# A helix-and-hairpin minibinder against NEMF

The starting design was a 73-residue minibinder that laid a strand along a β-sheet edge of its target, the ribosome quality control complex subunit NEMF.

Target sequence: MKTRFSTVDLRAVLAELNASLLGMRVNNVYDVDNKTYLIRLQKPDFKATLLLESGIRIHTTEFEWPKNMMPSSFAMKCRKHLKSRRLVSAKQLGVDRIVDFQFGSDEAAYHLIIELYDRVS

Starting binder: EEFEKWFKALLESLSSSSSSSSERKKKFLKRVKKYLKKLLKKSKKKKNVEVVFFLPGDGENIVLFFLKEEEEQ

Every structure and every effect on binding described here was computed by a predictive model, and none was measured.

The binder's second strand paired through backbone hydrogen bonds with target E107, A109, H111 and I113. On one side, its second helix set F28, R31, V32 and Y35 against a patch around target L93, I98 and I113. On the other, binder V52, F53, L55 and I62 covered a surface containing target Y37, F74 and H81. Each mutant was compared with the parent sequence, the best design up to that point.

## F28L + L64I

F28L + L64I came out behind in the prediction. Binder F28 had reached target I98, I113 and E115, whereas leucine reached only I98. Binder I64 retained the contacts with target Y110 and L112 and added F74. Reduced coverage by the helix was the likelier cause, although neither mutation was tested alone.

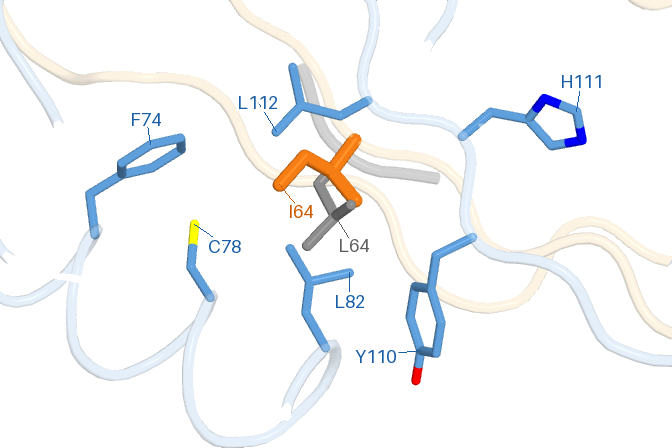
L64I near target F74, Y110 and L112, with the old side chain gray, the new one orange and target residues blue. Here and below, any dashes link polar atoms that lie close in one sampled model; some don't hold up in repeat predictions, and the text doesn't count them.

## L67V + E69V

With L67V + E69V, the modelled interaction was essentially unchanged, and the parent sequence was kept. The valines gave up side-chain contact with target H111 and E107 but preserved the backbone hydrogen bonds to A109 and E107. This end of the strand seemed to depend more on its backbone than on those side-chain contacts.

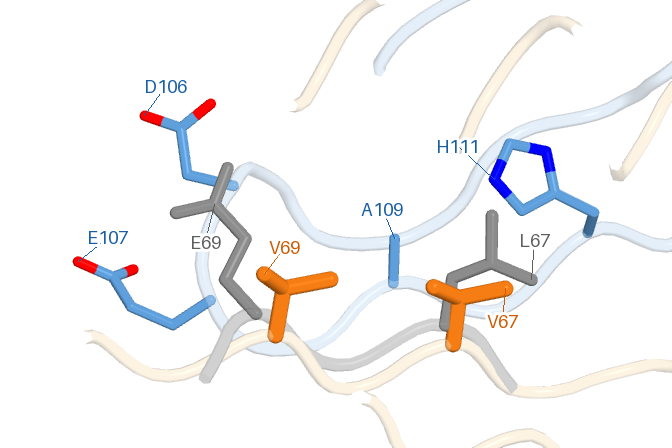
L67V and E69V beside target E107, A109 and H111.

## F53Q + N61M

The F53Q + N61M mutant was predicted to bind about as well as its parent and was not adopted. Binder Q53 still lay against target F74 and K77, though no longer S73. Binder M61 exchanged a side-chain hydrogen bond to target E115 for packing, with its backbone bonds intact. Neither original side chain appeared essential.

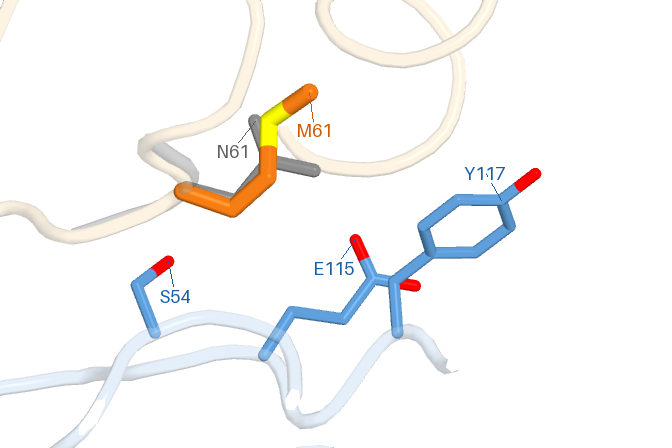
N61M with target S54, E115 and Y117.

## K47M + F65W

The modelled interaction got weaker with K47M + F65W. Binder residue 47 only grazed target D106, whether lysine or methionine. Binder W65 kept the backbone bond to target H111 but lost the packing on I113, suggesting that the larger indole fitted poorly where the phenyl ring had rested.

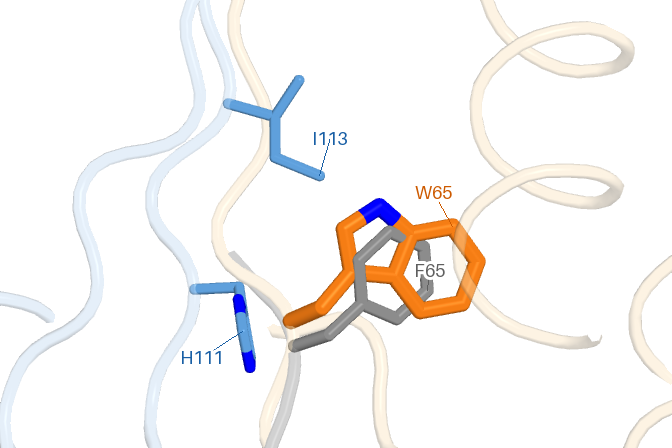
F65W next to target H111 and I113.

## K25Q + E60G

K25Q + E60G came out ahead in the prediction and became the parent sequence. Binder residue 25 had no lasting target contact in either form. Glycine at binder position 60 surrendered the glutamate's contacts with target N34 and K35, but neighbouring G59 gained a backbone hydrogen bond with target Y117, and binder N61 traded a backbone bond to target S54 for one to E115. Binder K47 also bonded to the backbone of target D106. Glycine's conformational freedom may have let the loop settle better, although its share was not isolated.

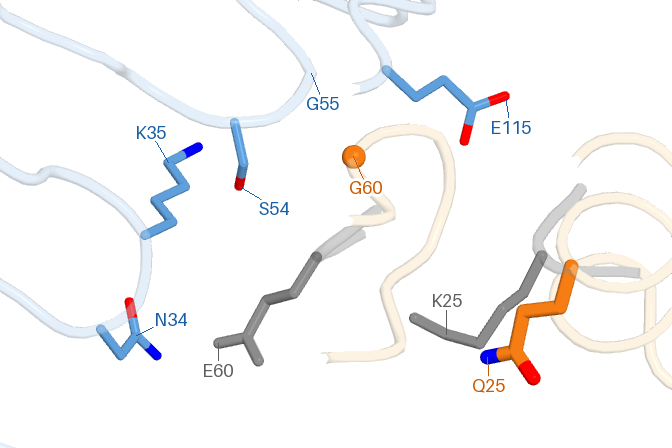
E60G and K25Q, with target N34, K35, S54, G55 and E115.

## F66Y + E69K

F66Y + E69K made little difference to predicted binding and was set aside. Binder Y66 covered target A108, A109 and Y110 as phenylalanine had. Binder K69 kept both the backbone bond and the packing with target E107, and placing a positive charge beside that glutamate brought no evident benefit.

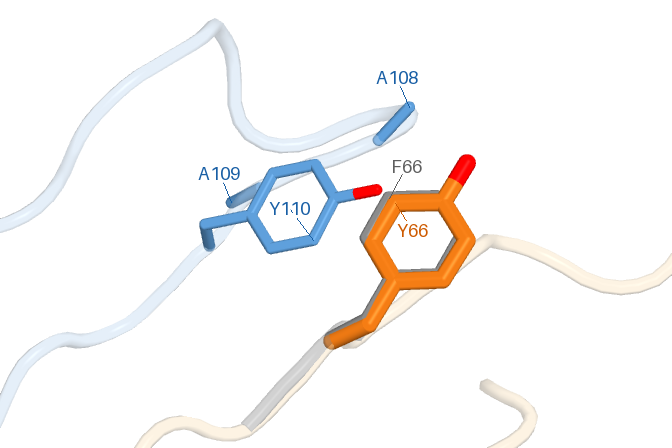
F66Y against target A108, A109 and Y110.

## F54Y + L67I

The F54Y + L67I mutant was predicted to bind better, and both mutations were carried forward. Binder residue 54 made no persistent target contact before or after, while I67, like leucine, bonded to the backbone of target A109 and rested on H111. The contacts did not explain the gain. β-Branched isoleucine might have steadied the strand, but valine, also β-branched, had brought no gain there when paired with E69V.

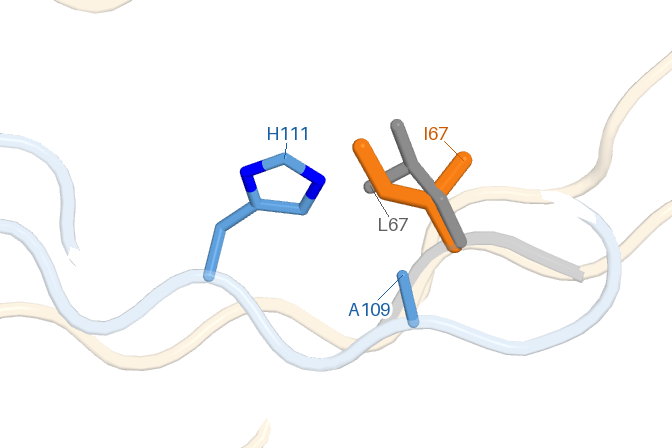
L67I beside target A109 and H111.

## N48K + V63I

N48K + V63I came out level in the prediction, leaving the parent sequence in place. Binder residue 48 formed no stable target contact either way, and I63 reproduced valine's backbone bond and packing with target I113. A new contact between binder K68 and target A108 had no apparent effect.

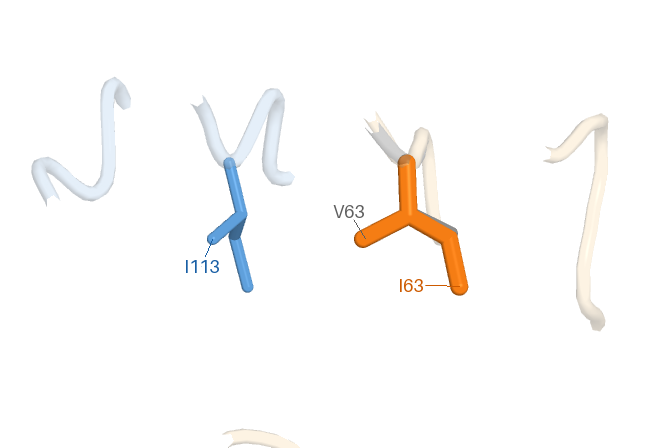
V63I next to target I113.

## V52E + I62L

With V52E + I62L, the modelled interaction got much weaker. Binder V52 had nestled against target H81 and Y110, whereas glutamate merely brushed H81. Binder L62 exchanged contact with target S54 for L112. Binder Y54 moved onto target F74, K77 and H81, but binder F53 left F74, and binder R31 and K47 lost their hydrogen bonds to the target backbone. Putting a charge into a packed site was plausibly costly, though the altered branching at position 62 may have contributed.

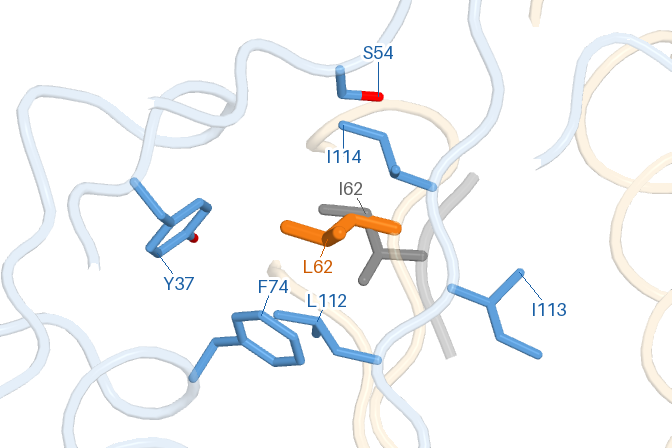
I62L among target Y37, S54, F74, L112 and I114.

## R24Y + R31Y

R24Y + R31Y was predicted to bind worse. Binder R24 had leaned on target Y117, despite the like charge of nearby target R119, and tyrosine lost that contact. Binder Y31 retained the packing on target L93, D96 and I98, but a neutral hydrogen bond replaced the salt bridge to D96. Either loss could have accounted for the decline.

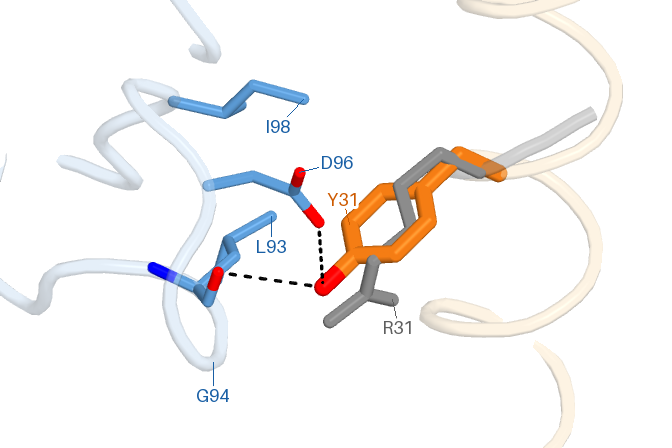
R31Y with target L93, G94, D96 and I98.

## F66W + I67G

F66W + I67G fell far behind in the prediction. The binder adopted a different pose, in which neither position held on to the target. Binder F66 had covered target A108, A109 and Y110, and binder I67 had paired with A109 and touched H111. Glycine tends to destabilize strands, and beside a bulkier ring it may have undone the pairing.

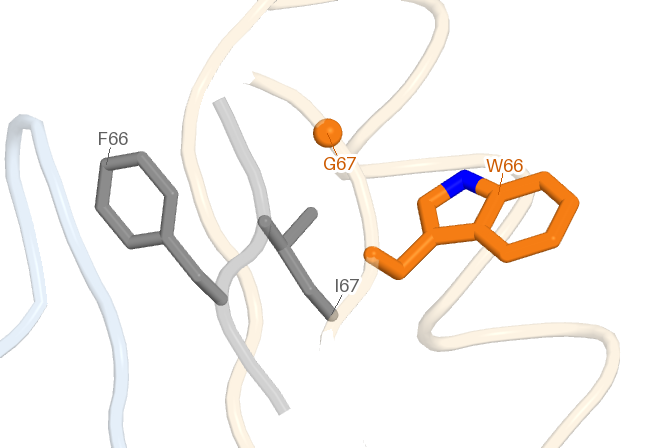
I67G and F66W, with the old binder laid onto the new pose and no target residue close enough to draw.

## L55Y + K68R

Predicted binding held steady with L55Y + K68R, which was not retained. Binder Y55 stayed on target F74 and added hydrogen bonds to its backbone and to target S73. Binder R68 settled against target A108, and binder F53 reached target L112. The new polar bonds may only have repaid the cost of displacing water.

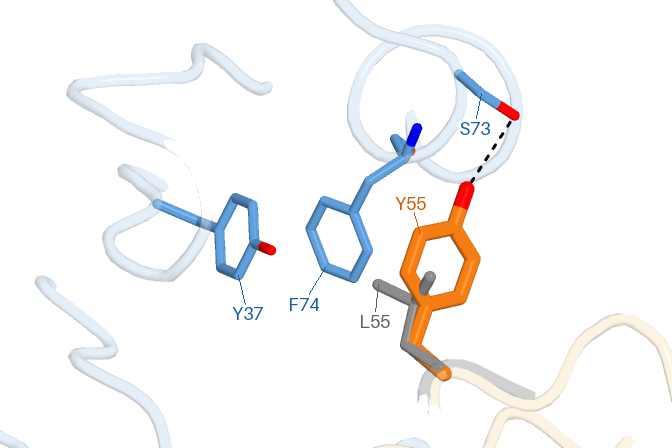
L55Y near target Y37, S73 and F74.

## G59K + L64V

The G59K + L64V mutant roughly tied with the parent sequence in the prediction and did not replace it. Binder K59 lost the backbone bond with target Y117, while V64 left target Y110 for F74 and stayed on L112. Binder V52 gained a backbone hydrogen bond to target K77, and binder I62 reached target L112, so gains and losses may have cancelled.

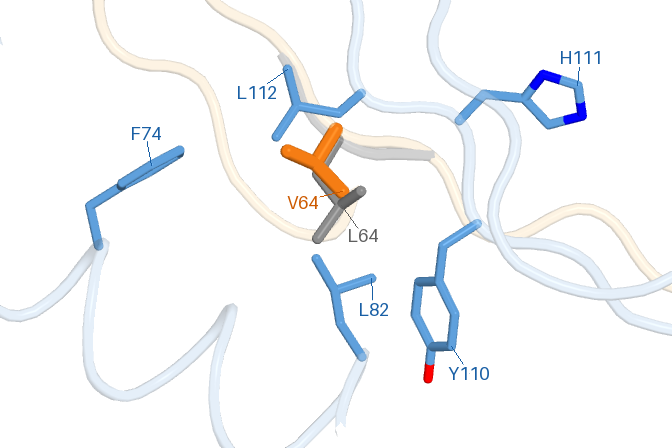
L64V among target F74, L82, Y110 and L112.

## R24Q + V63M

R24Q + V63M weakened the modelled interaction. Binder Q24 scarcely reached target Y117, and M63 kept its backbone bond with target I113 but no longer packed against it. In the helix, binder V32 also lost I113, and binder R31 lost its hold on target L93. The long methionine may have displaced the helix, or the helix may have loosened without R24.

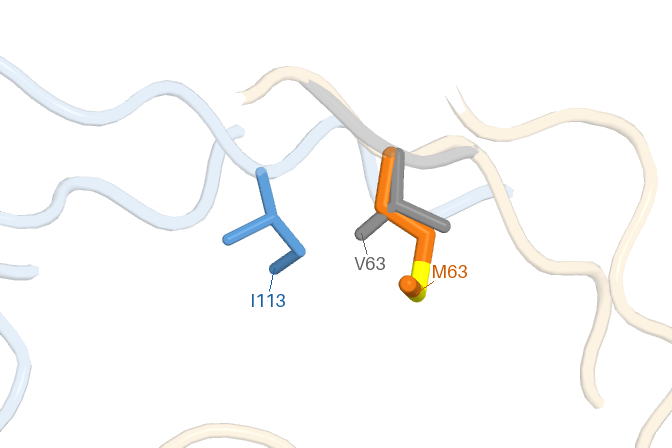
V63M beside target I113.

## G60V + I62L

G60V + I62L came out behind its parent in the prediction. Binder V60 gained packing on target K35 and S54, but backbone bonds from binder G59 to target Y117 and from binder N61 to target E115 disappeared. These had arrived with G60, consistent with a loop shape favored by glycine. Binder L62 also lost target Y37 and S54, so the cause remained ambiguous.

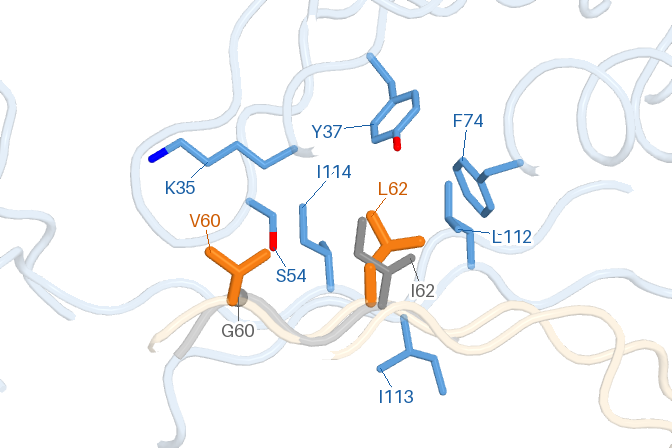
I62L and G60V with target K35, Y37, S54, F74 and I114.

## R24Q + F65I

The R24Q + F65I mutant was predicted to bind worse. Binder Q24 lost contact with target Y117, and I65 kept the backbone bond to target H111 without reaching I113. A new contact between binder D58 and target R119 apparently did not compensate.

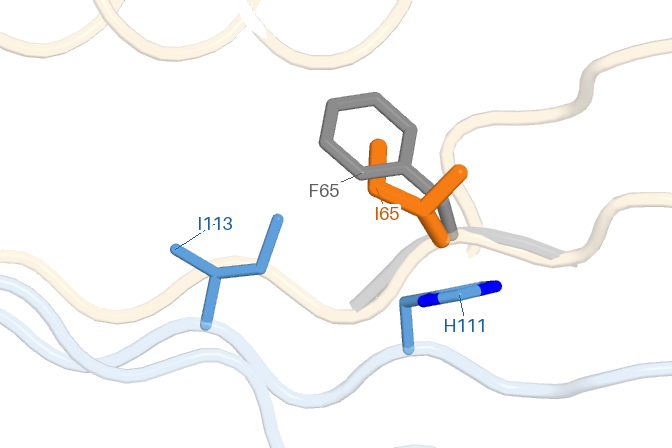
F65I near target H111 and I113.

## K25Q + F54Y + E60G + L67I

The best design overall carried K25Q + F54Y + E60G + L67I. It was predicted to bind far better than the starting design, and its interface was modelled with confidence.

Final binder: EEFEKWFKALLESLSSSSSSSSERQKKFLKRVKKYLKKLLKKSKKKKNVEVVFYLPGDGGNIVLFFIKEEEEQ

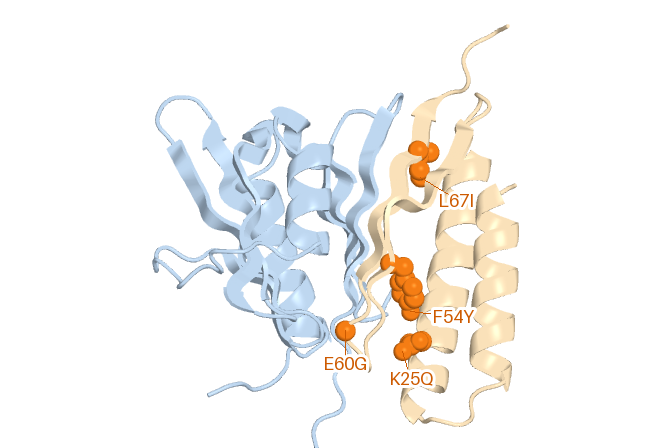
The final complex, with the target pale blue, the binder pale orange and side chains that differ from the start as orange spheres.

## What the predictions favored on NEMF

The predictions favored a binder strand paired with the target from E107 to E115, with hydrophobic packing on both sides. Because mutations came in pairs, the preferences at single positions remained inferences.

Along that strand, the favored residues were isoleucine at 62, valine or isoleucine at 63, an aliphatic residue at 64, phenylalanine at 65, phenylalanine or tyrosine at 66, and isoleucine at 67. Glycine at binder position 60 accompanied an extension of backbone pairing to target Y117, and nonpolar V52 suited target H81 and Y110. The helix did best with F28 over target I98 and I113, R31 at target D96 and R24 on target Y117. Binder V32 and Y35 also lined this interface but were never varied.

The changes to avoid, above all, were a charge at binder position 52 combined with leucine at 62, and tryptophan at 66 combined with glycine at 67. Every mutant in which binder position 28, 63 or 65 lost its packing on target I113 was also predicted to bind worse, whereas extra contacts at the rim did not by themselves assure a gain.